Scientist: How does a nanobody grip a site where greasy side chains sit among polar and charged ones, across helices and the exposed edge of a strand? That is the problem posed by this type II toxin-antitoxin system RelE/ParE family toxin from Cyanobacteriota.

The target sequence is: MEYTIELTPLAIQLLTKIKDQREQKTLVKRVEQLKQEPEKQGKALIVQLMGYRSVRAVGQRYRIVYRVDQEKIVVIVVGVGIRKEGDQKDIYEILSKEID

The starting nanobody, numbered sequentially along its chain, is: QWQLVESGGGLVQAGGSLRLSCTASGFTVSDYNNGWYRQTAGNEREWVAFINVDGSTTYADSVKGRFTISRDNAKNTVYLQMNSLKPEDTAVYYCATRSKTFTDPSNTLAYWGQGTPVTVSS

Folding the sequences together gives this model.
Amino acid sequence: MEYTIELTPLAIQLLTKIKDQREQKTLVKRVEQLKQEPEKQGKALIVQLMGYRSVRAVGQRYRIVYRVDQEKIVVIVVGVGIRKEGDQKDIYEILSKEID
Amino acid sequence: QWQLVESGGGLVQAGGSLRLSCTASGFTVSDYNNGWYRQTAGNEREWVAFINVDGSTTYADSVKGRFTISRDNAKNTVYLQMNSLKPEDTAVYYCATRSKTFTDPSNTLAYWGQGTPVTVSS
């Protein structure tokens, strides 16, 4: 079963800010892998991001955060960004503010 | 909030023409790469045409010379003029908005409209 990938406006804006073309191409390839069995990849997130999953990308520095709509067979990618613990630029911090 | 509203689809005879429109709200179309994909049952979405931030255009081989993509920045709208239509062009056509840094037309990573069906009868 192959899922359609949809990027939210925020995900597009975050991807646009990534200047390194090699990193962006690698991220795009990792997102495309979510077309197959997206519920079996990565880890389920908790607390303010409950209902979302994340996968690591680009040497484990990036996270792709998404949710799966099994009824519509769609993966909704809500964010792509660097994991920077304790920083306002941390992708989980950015998403926690934007998703609620 | 971003919105893409497609219009202009319908039923047309082979050899005929249609013009699809995609009007955006919540963002400026000229800040992004915009384009059209199409999809038939049981298949992945197939790239048709893009217009890039710099105004350059690209087309799938199957539509070159028949389809023209254009952009009206004052109306925040992207158009697909489809001429010399063939039954093989029958599909649901989707407007797509992508990062300006996405240069590979073969991937389907985009913000999508709802789609507008096009049927070309023989």
């Amino acid at each position: 079963m192959e899922y359609t990938i949809e990027l939210t406006p925020l995900a597009i804006q975050l991807l646009t800010k990534i200047k390194d073309q090699r990193e962006q191409k690698t991220l795009v390839k990792r997102v495309e892998q979510l077309k197959q069995e997206p519920e079996k990849q990565g880890k389920a997130l908790i607390v303010q991001l409950m209902g979302y999953r994340s996968v690591r990308a680009v040497g484990q520095r990036y996270r792709i955060v998404y949710r799966v709509d099994q009824e519509k067979i769609v993966v909704i990618v809500v964010g792509v960004g660097i994991r920077k613990e304790g920083d306002q630029k941390d992708i989980y911090e950015i998403l926690s503010k934007e998703i609620d | 909030q971003w919105q893409l509203v497609e219009s202009g689809g319908g039923l047309v005879q082979a050899g005929g023409s249609l013009r699809l429109s995609c009007t955006a709200s919540g963002f400026t179309v000229s800040d992004y790469n915009n384009g059209w994909y199409r999809q038939t049952a049981g298949n992945e979405r197939e790239w048709v045409a893009f217009i890039n931030v710099d105004g350059s255009t690209t087309y799938a081989d199957s539509v070159k010379g028949r389809f023209t993509i254009s952009r009206d920045n004052a109306k925040n709208t992207v158009y697909l003029q489809m001429n010399s239509l063939k039954p093989e062009d029958t599909a649901v056509y989707y407007c797509a908005t992508r990062s300006k840094t996405f240069t590979d037309p073969s991937n389907t990573l985009a913000y999508w409209g709802q789609g507008t069906p096009v049927t070309v009868s023989s």

Colleague: It has to cover the hydrophobic surface while giving nearby polar groups partners, here mostly through its CDR3 loop. None of these binders has been made or tested; structures and outcomes alike are computed.

Scientist: Take A110E with Y111F, in CDR3. A110 makes a backbone-to-backbone hydrogen bond with target L7, and Y111 rests on target P9. Does predicted binding go down?

Colleague: Yes, it is predicted to fall a long way. The candidate has no reliable placement on the target. Glutamate may be too large and charged where the backbones meet, but I can't separate the two swaps.

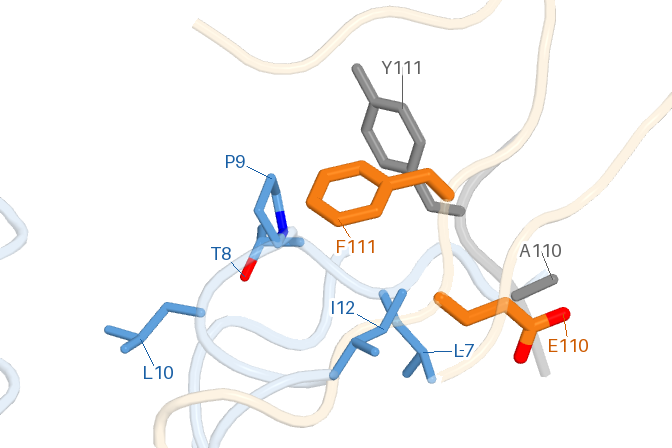
A110E and Y111F near target L7, P9 and I12, with old side chains gray, new ones orange and target residues blue. These views use one predicted model apiece and draw its polar contacts as dashes; the text goes by what most predictions agree on, which may be fewer bonds.

Scientist: Suppose someone swaps in R98E, where the CDR3 arginine only grazes target I12. Would that be an upgrade?

Colleague: No, a large predicted downgrade, with no trustworthy bound structure. So faint a contact doesn't explain it; perhaps arginine supports the loop's shape.

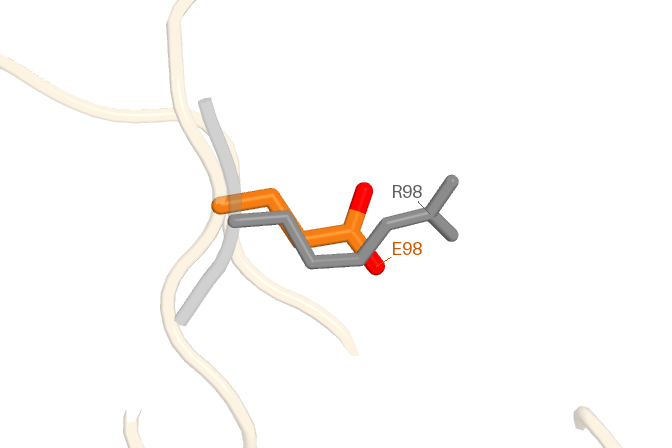
R98E on the binder, with no target residue close enough to draw.

Scientist: In CDR3, K100 lies against target T16, and F102 against target L7, L15, Q24 and V28. Does K100N with F102L improve binding, or is it a liability?

Colleague: It improves predicted binding, and this becomes the current lead. N100 just brushes T16, while L102 keeps L15 and V28. The reduced contact doesn't explain the gain, and either swap could be responsible.

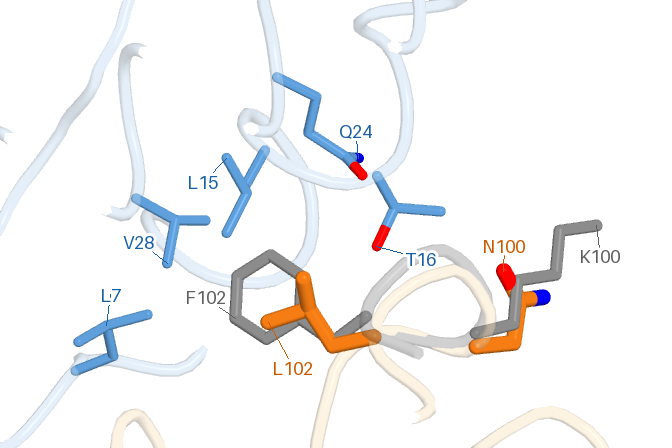
K100N and F102L with target L7, L15, T16, Q24 and V28.

Scientist: Between those two, T101 hydrogen-bonds to target Q24. Does T101L weaken or strengthen the association?

Colleague: It weakens it in the prediction. Leucine touches Q24 but cannot hydrogen-bond through its side chain, which is the likely cost. Binder L109 also loses contact with target E32.

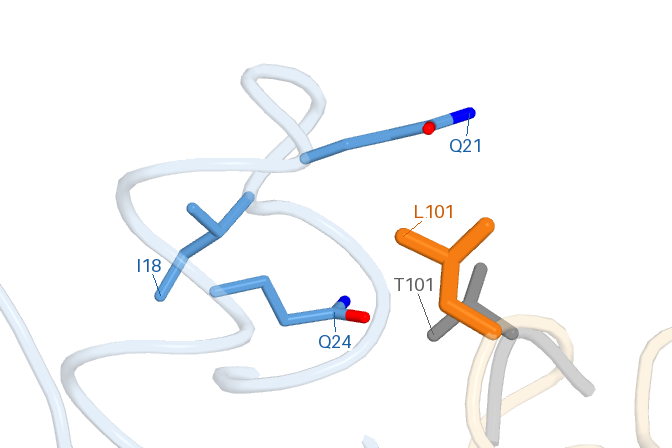
T101L with target I18, Q21 and Q24.

Scientist: CDR3's S99 touches and hydrogen-bonds to target T16, and L109 nestles among target L7, V28, V31 and E32. After S99Y with L109W, does binding go down?

Colleague: Yes, it is predicted to fall steeply, and no dependable pose emerges. Two bulky rings may overcrowd the interface, though either alone could be the trouble.

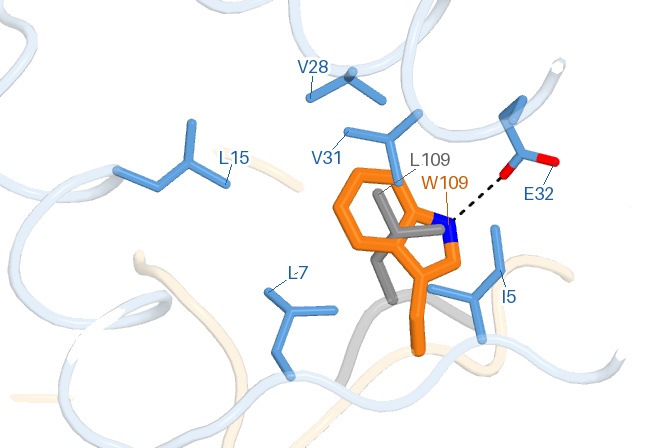
L109W with target I5, L7, L15, V28, V31 and E32.

Scientist: Suppose those same residues, facing target T16 and the hydrophobic patch, get S99M and L109F. An upgrade?

Colleague: No, another large computed downgrade, with the binder's position unresolved. Both replacements are hydrophobic and larger than the originals, so fit may matter more than greasiness.

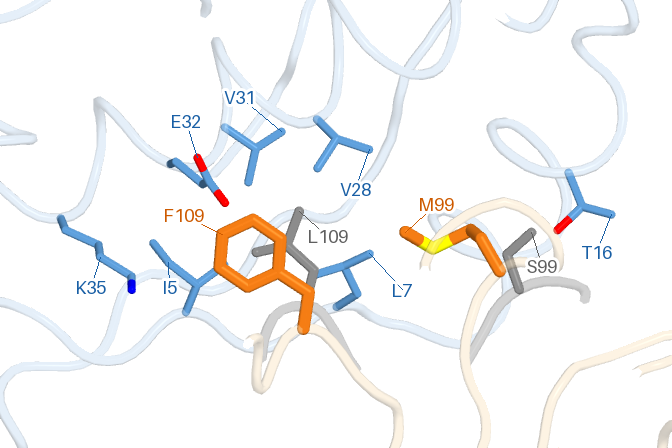
S99M and L109F with target I5, L7, T16, V28, V31 and E32.

Scientist: Back to the alanine whose backbone pairs with target L7. Does A110L alone improve binding, or is it a liability?

Colleague: It's a severe predicted liability, leaving no credible complex. Leucine has the same backbone groups, so I infer that its side chain lacks room. That would fit the glutamate candidate too.

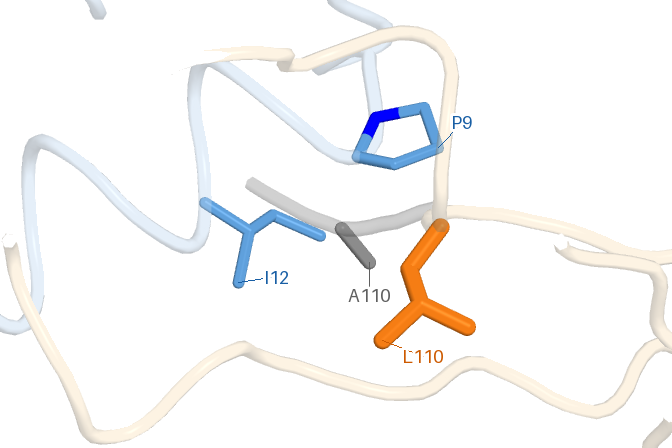
A110L with target P9 and I12.

Scientist: T101 bonds to target Q24, while N107, further along CDR3, skims target V28 and E32. Does T101S with N107E weaken or strengthen the association?

Colleague: It weakens the modelled association. Serine keeps the Q24 bond. E107 leans on V28 but brings its negative charge near E32, so repulsion is a plausible cause, although neither swap is isolated.

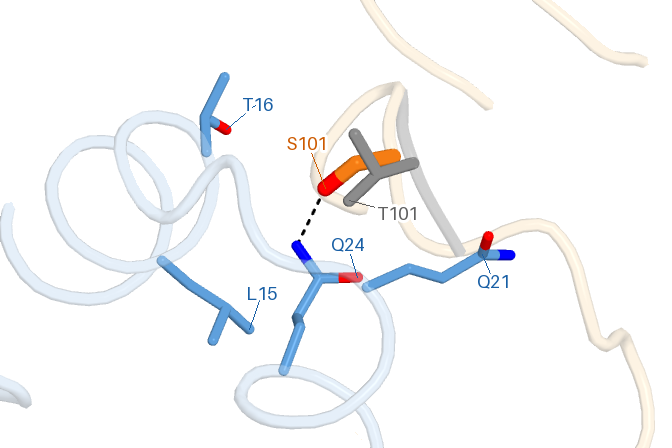
T101S with target L15, T16, Q21 and Q24.

Scientist: And after N107I alone, replacing that light touch on target V28 and E32, does binding go down?

Colleague: Yes, predicted binding drops sharply, with no convincing pose. The asparagine's slight contacts don't account for that. It may permit a backbone turn that branched isoleucine resists.

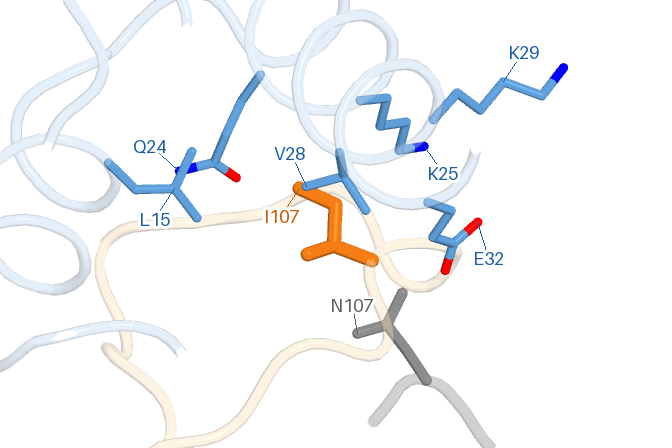
N107I with target Q24, K25, V28, K29 and E32.

Scientist: Suppose someone swaps in T101P and Y111K, changing the partners of target Q24 and P9 respectively. Would that be an upgrade?

Colleague: No, a major predicted downgrade, and the new contacts can't be read reliably. Proline removes a hydroxyl and constrains the backbone, while lysine gives up a ring suited to lying against P9. Either could hurt.

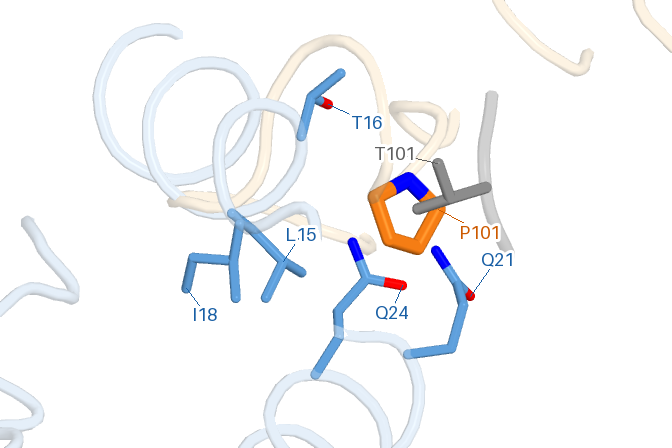
T101P with target L15, T16, Q21 and Q24.

Scientist: At those same contacts with target Q24 and P9, does T101L with Y111K improve binding, or is it a liability?

Colleague: It's a serious liability in the prediction, with no settled pose. T101L alone costs less, which suggests that replacing the tyrosine with lysine adds damage.

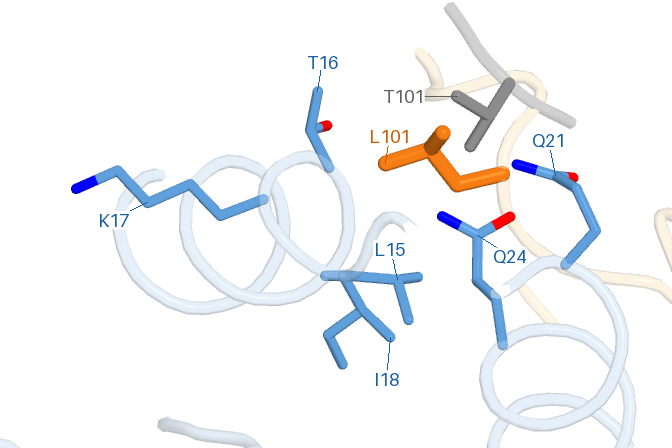
T101L with target L15, T16, K17, I18, Q21 and Q24.

Scientist: T97 and R98, at the start of CDR3, hardly reach target I12. Does T97S with R98K weaken or strengthen the association?

Colleague: It greatly weakens the computed association, and the binder finds no clear seat. Direct contacts don't explain why such conservative swaps matter. These residues may brace the loop, as R98E also suggests.

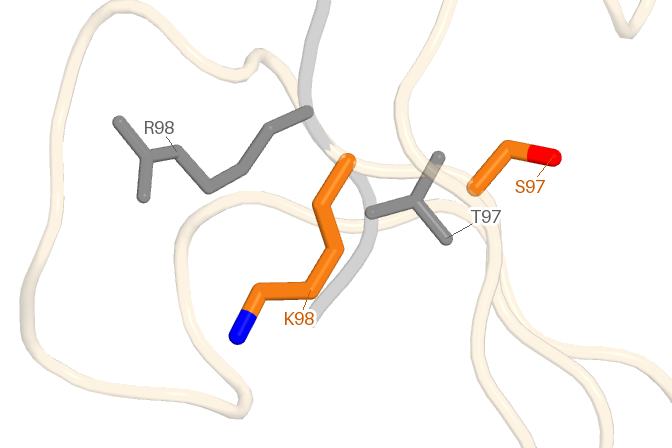
T97S and R98K on the binder, with no target residue near enough to show.

Scientist: In the current lead, N100 brushes target T16, and L102 covers target L15 and V28. After N100D with L102G, does binding go down?

Colleague: Yes, it is expected to go down. D100 meets target Q24, and G102 only grazes target Q21 and Q24. The interface rearranges: binder Y32 reaches T16, T101 gains a hydrogen bond to Q21 and a backbone one to Q24, and binder E44 escapes the like charge of target E2. But S99 loses its bond to T16, and A110 its backbone pairing with target L7. Glycine's flexibility and missing side chain may let the loop slip, though aspartate could contribute.

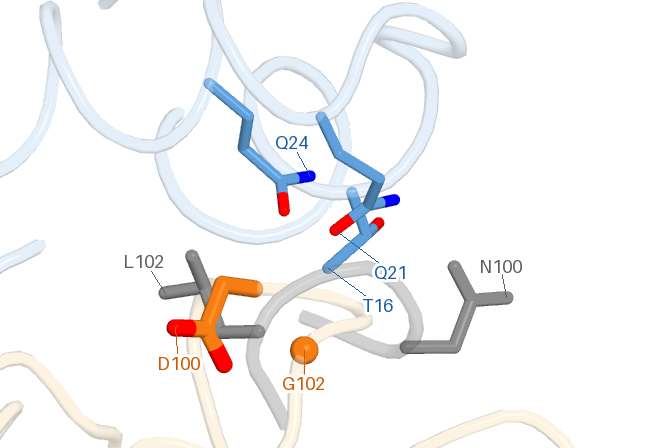
N100D and L102G with target T16, Q21 and Q24.

Scientist: Suppose we take T97M and S99L, where T97 skims target I12 and S99 touches and bonds to target T16. An upgrade?

Colleague: No, a predicted downgrade. M97 still hardly reaches I12, and L99 trades T16 for target L15. Binder L109 loses target L7, and framework W112 loses its hydrogen bond to the backbone of target I5. The added bulk may lever the binder off the strand.

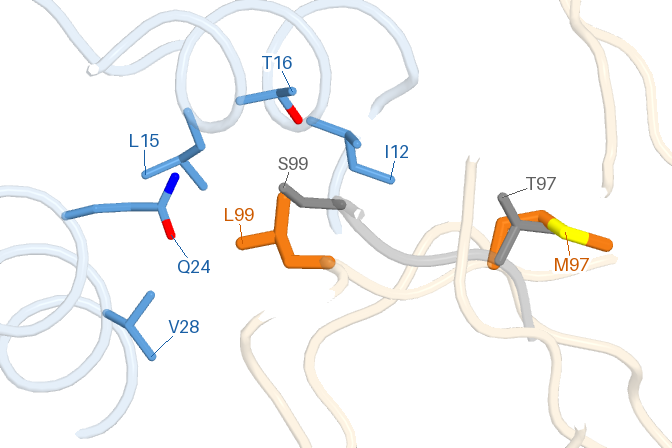
T97M and S99L with target I12, L15, T16, Q24 and V28.

Scientist: In the current lead's CDR3, R98 grazes target I12, and T108 only just reaches target I5 and K35. Does R98F with T108V improve binding, or is it a liability?

Colleague: It's a heavy predicted liability, with no believable bound arrangement. Those light contacts don't explain it. Every candidate that replaces R98 fares far worse, which fits a structural role for the arginine, but valine also removes a hydroxyl near K35 and could share the blame.

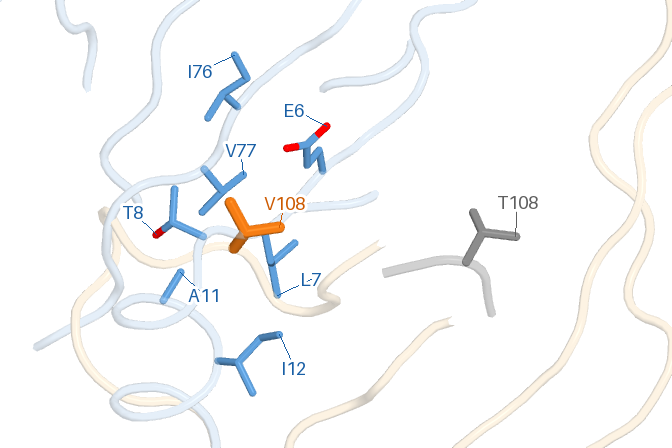
T108V with target E6, L7, T8 and I12.

Scientist: Binder S99 touches and hydrogen-bonds to target T16, which N100 only brushes. Does S99A with N100P weaken or strengthen the association?

Colleague: It strengthens the modelled association, and both swaps join the current lead. A99 sits against target L15 and P100 against T16, so the serine's bond is dispensable in this pairing. Proline may steady the loop while alanine adds a compact hydrophobic contact, but the credit can't be divided.

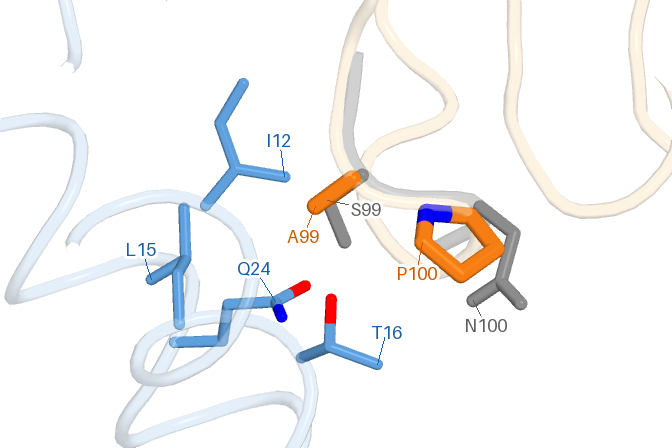
S99A and N100P with target I12, L15, T16 and Q24.

Scientist: Binder L109 now sits among target I5, L7, V28, V31 and E32. After L109N, does binding go down?

Colleague: Yes, predicted binding goes down. Asparagine keeps L7, V28 and V31 and adds a hydrogen bond to the backbone of V28, but it loses I5 and E32. That bond probably doesn't repay the cost of moving a polar amide out of water and into a greasy patch.

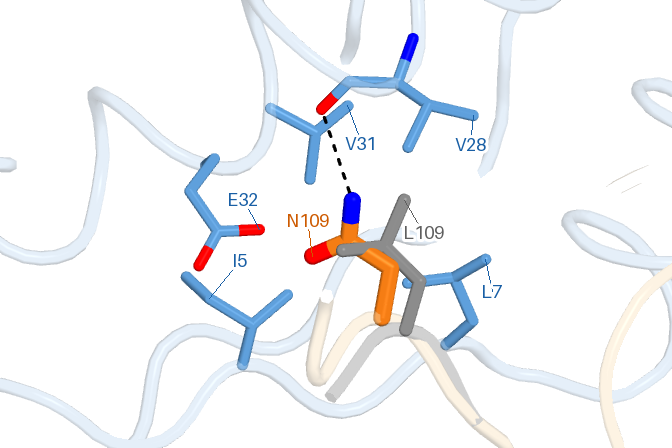
L109N with target I5, L7, V28, V31 and E32.

Scientist: Suppose someone swaps in L102Q, where the current lead's leucine only skims target Q24 and V28. Would that be an upgrade?

Colleague: Yes, a predicted upgrade, and it becomes the current lead. Q102 rests on target L15 and hydrogen-bonds to Q24, although binder N107 loses contact with target E32. Glutamine seems to suit this boundary, offering carbon atoms to the hydrophobic side and an amide to the polar side.

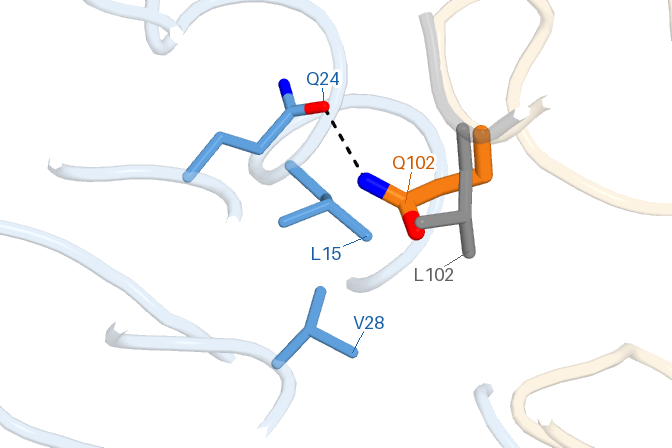
L102Q with target L15, Q24 and V28.

Scientist: Which candidate ranks highest overall?

Colleague: That one, which differs from the start by S99A, K100P and F102Q. It ranks far above the start in the predictions, and its interface is modelled with confidence.

Its sequence is: QWQLVESGGGLVQAGGSLRLSCTASGFTVSDYNNGWYRQTAGNEREWVAFINVDGSTTYADSVKGRFTISRDNAKNTVYLQMNSLKPEDTAVYYCATRAPTQTDPSNTLAYWGQGTPVTVSS

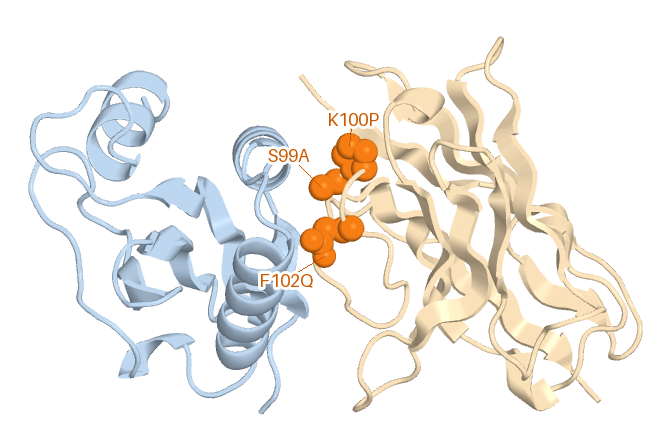
The whole final complex, with the target pale blue, the binder pale orange and the side chains of A99, P100 and Q102 as orange spheres.

Scientist: So what does this target want from a binder?

Colleague: The predictions favor a close fit along the target's strand, with binder A110 pairing backbones with target L7 and W112 bonding to the backbone of target I5. Beside them, a leucine at 109 fills the patch around target I5, L7, V28 and V31. The binder's aromatic W2, Y32 and Y111 cover target P9 and I12, while T108 hydrogen-bonds to target K35 and E44 forms a salt bridge with it.

Against the helices, they favor a small residue at 99 together with proline at 100, and polar side chains at 101 and 102 that can bond to target Q24. They also favor keeping R98 and N107, little as those touch. They disfavor extra bulk at 110, a polar residue at 109 and leucine at 101. On the less certain evidence of paired swaps, they also argue against large side chains at 99, rings at 109, glycine at 102, lysine at 111 and a negative charge beside target E32.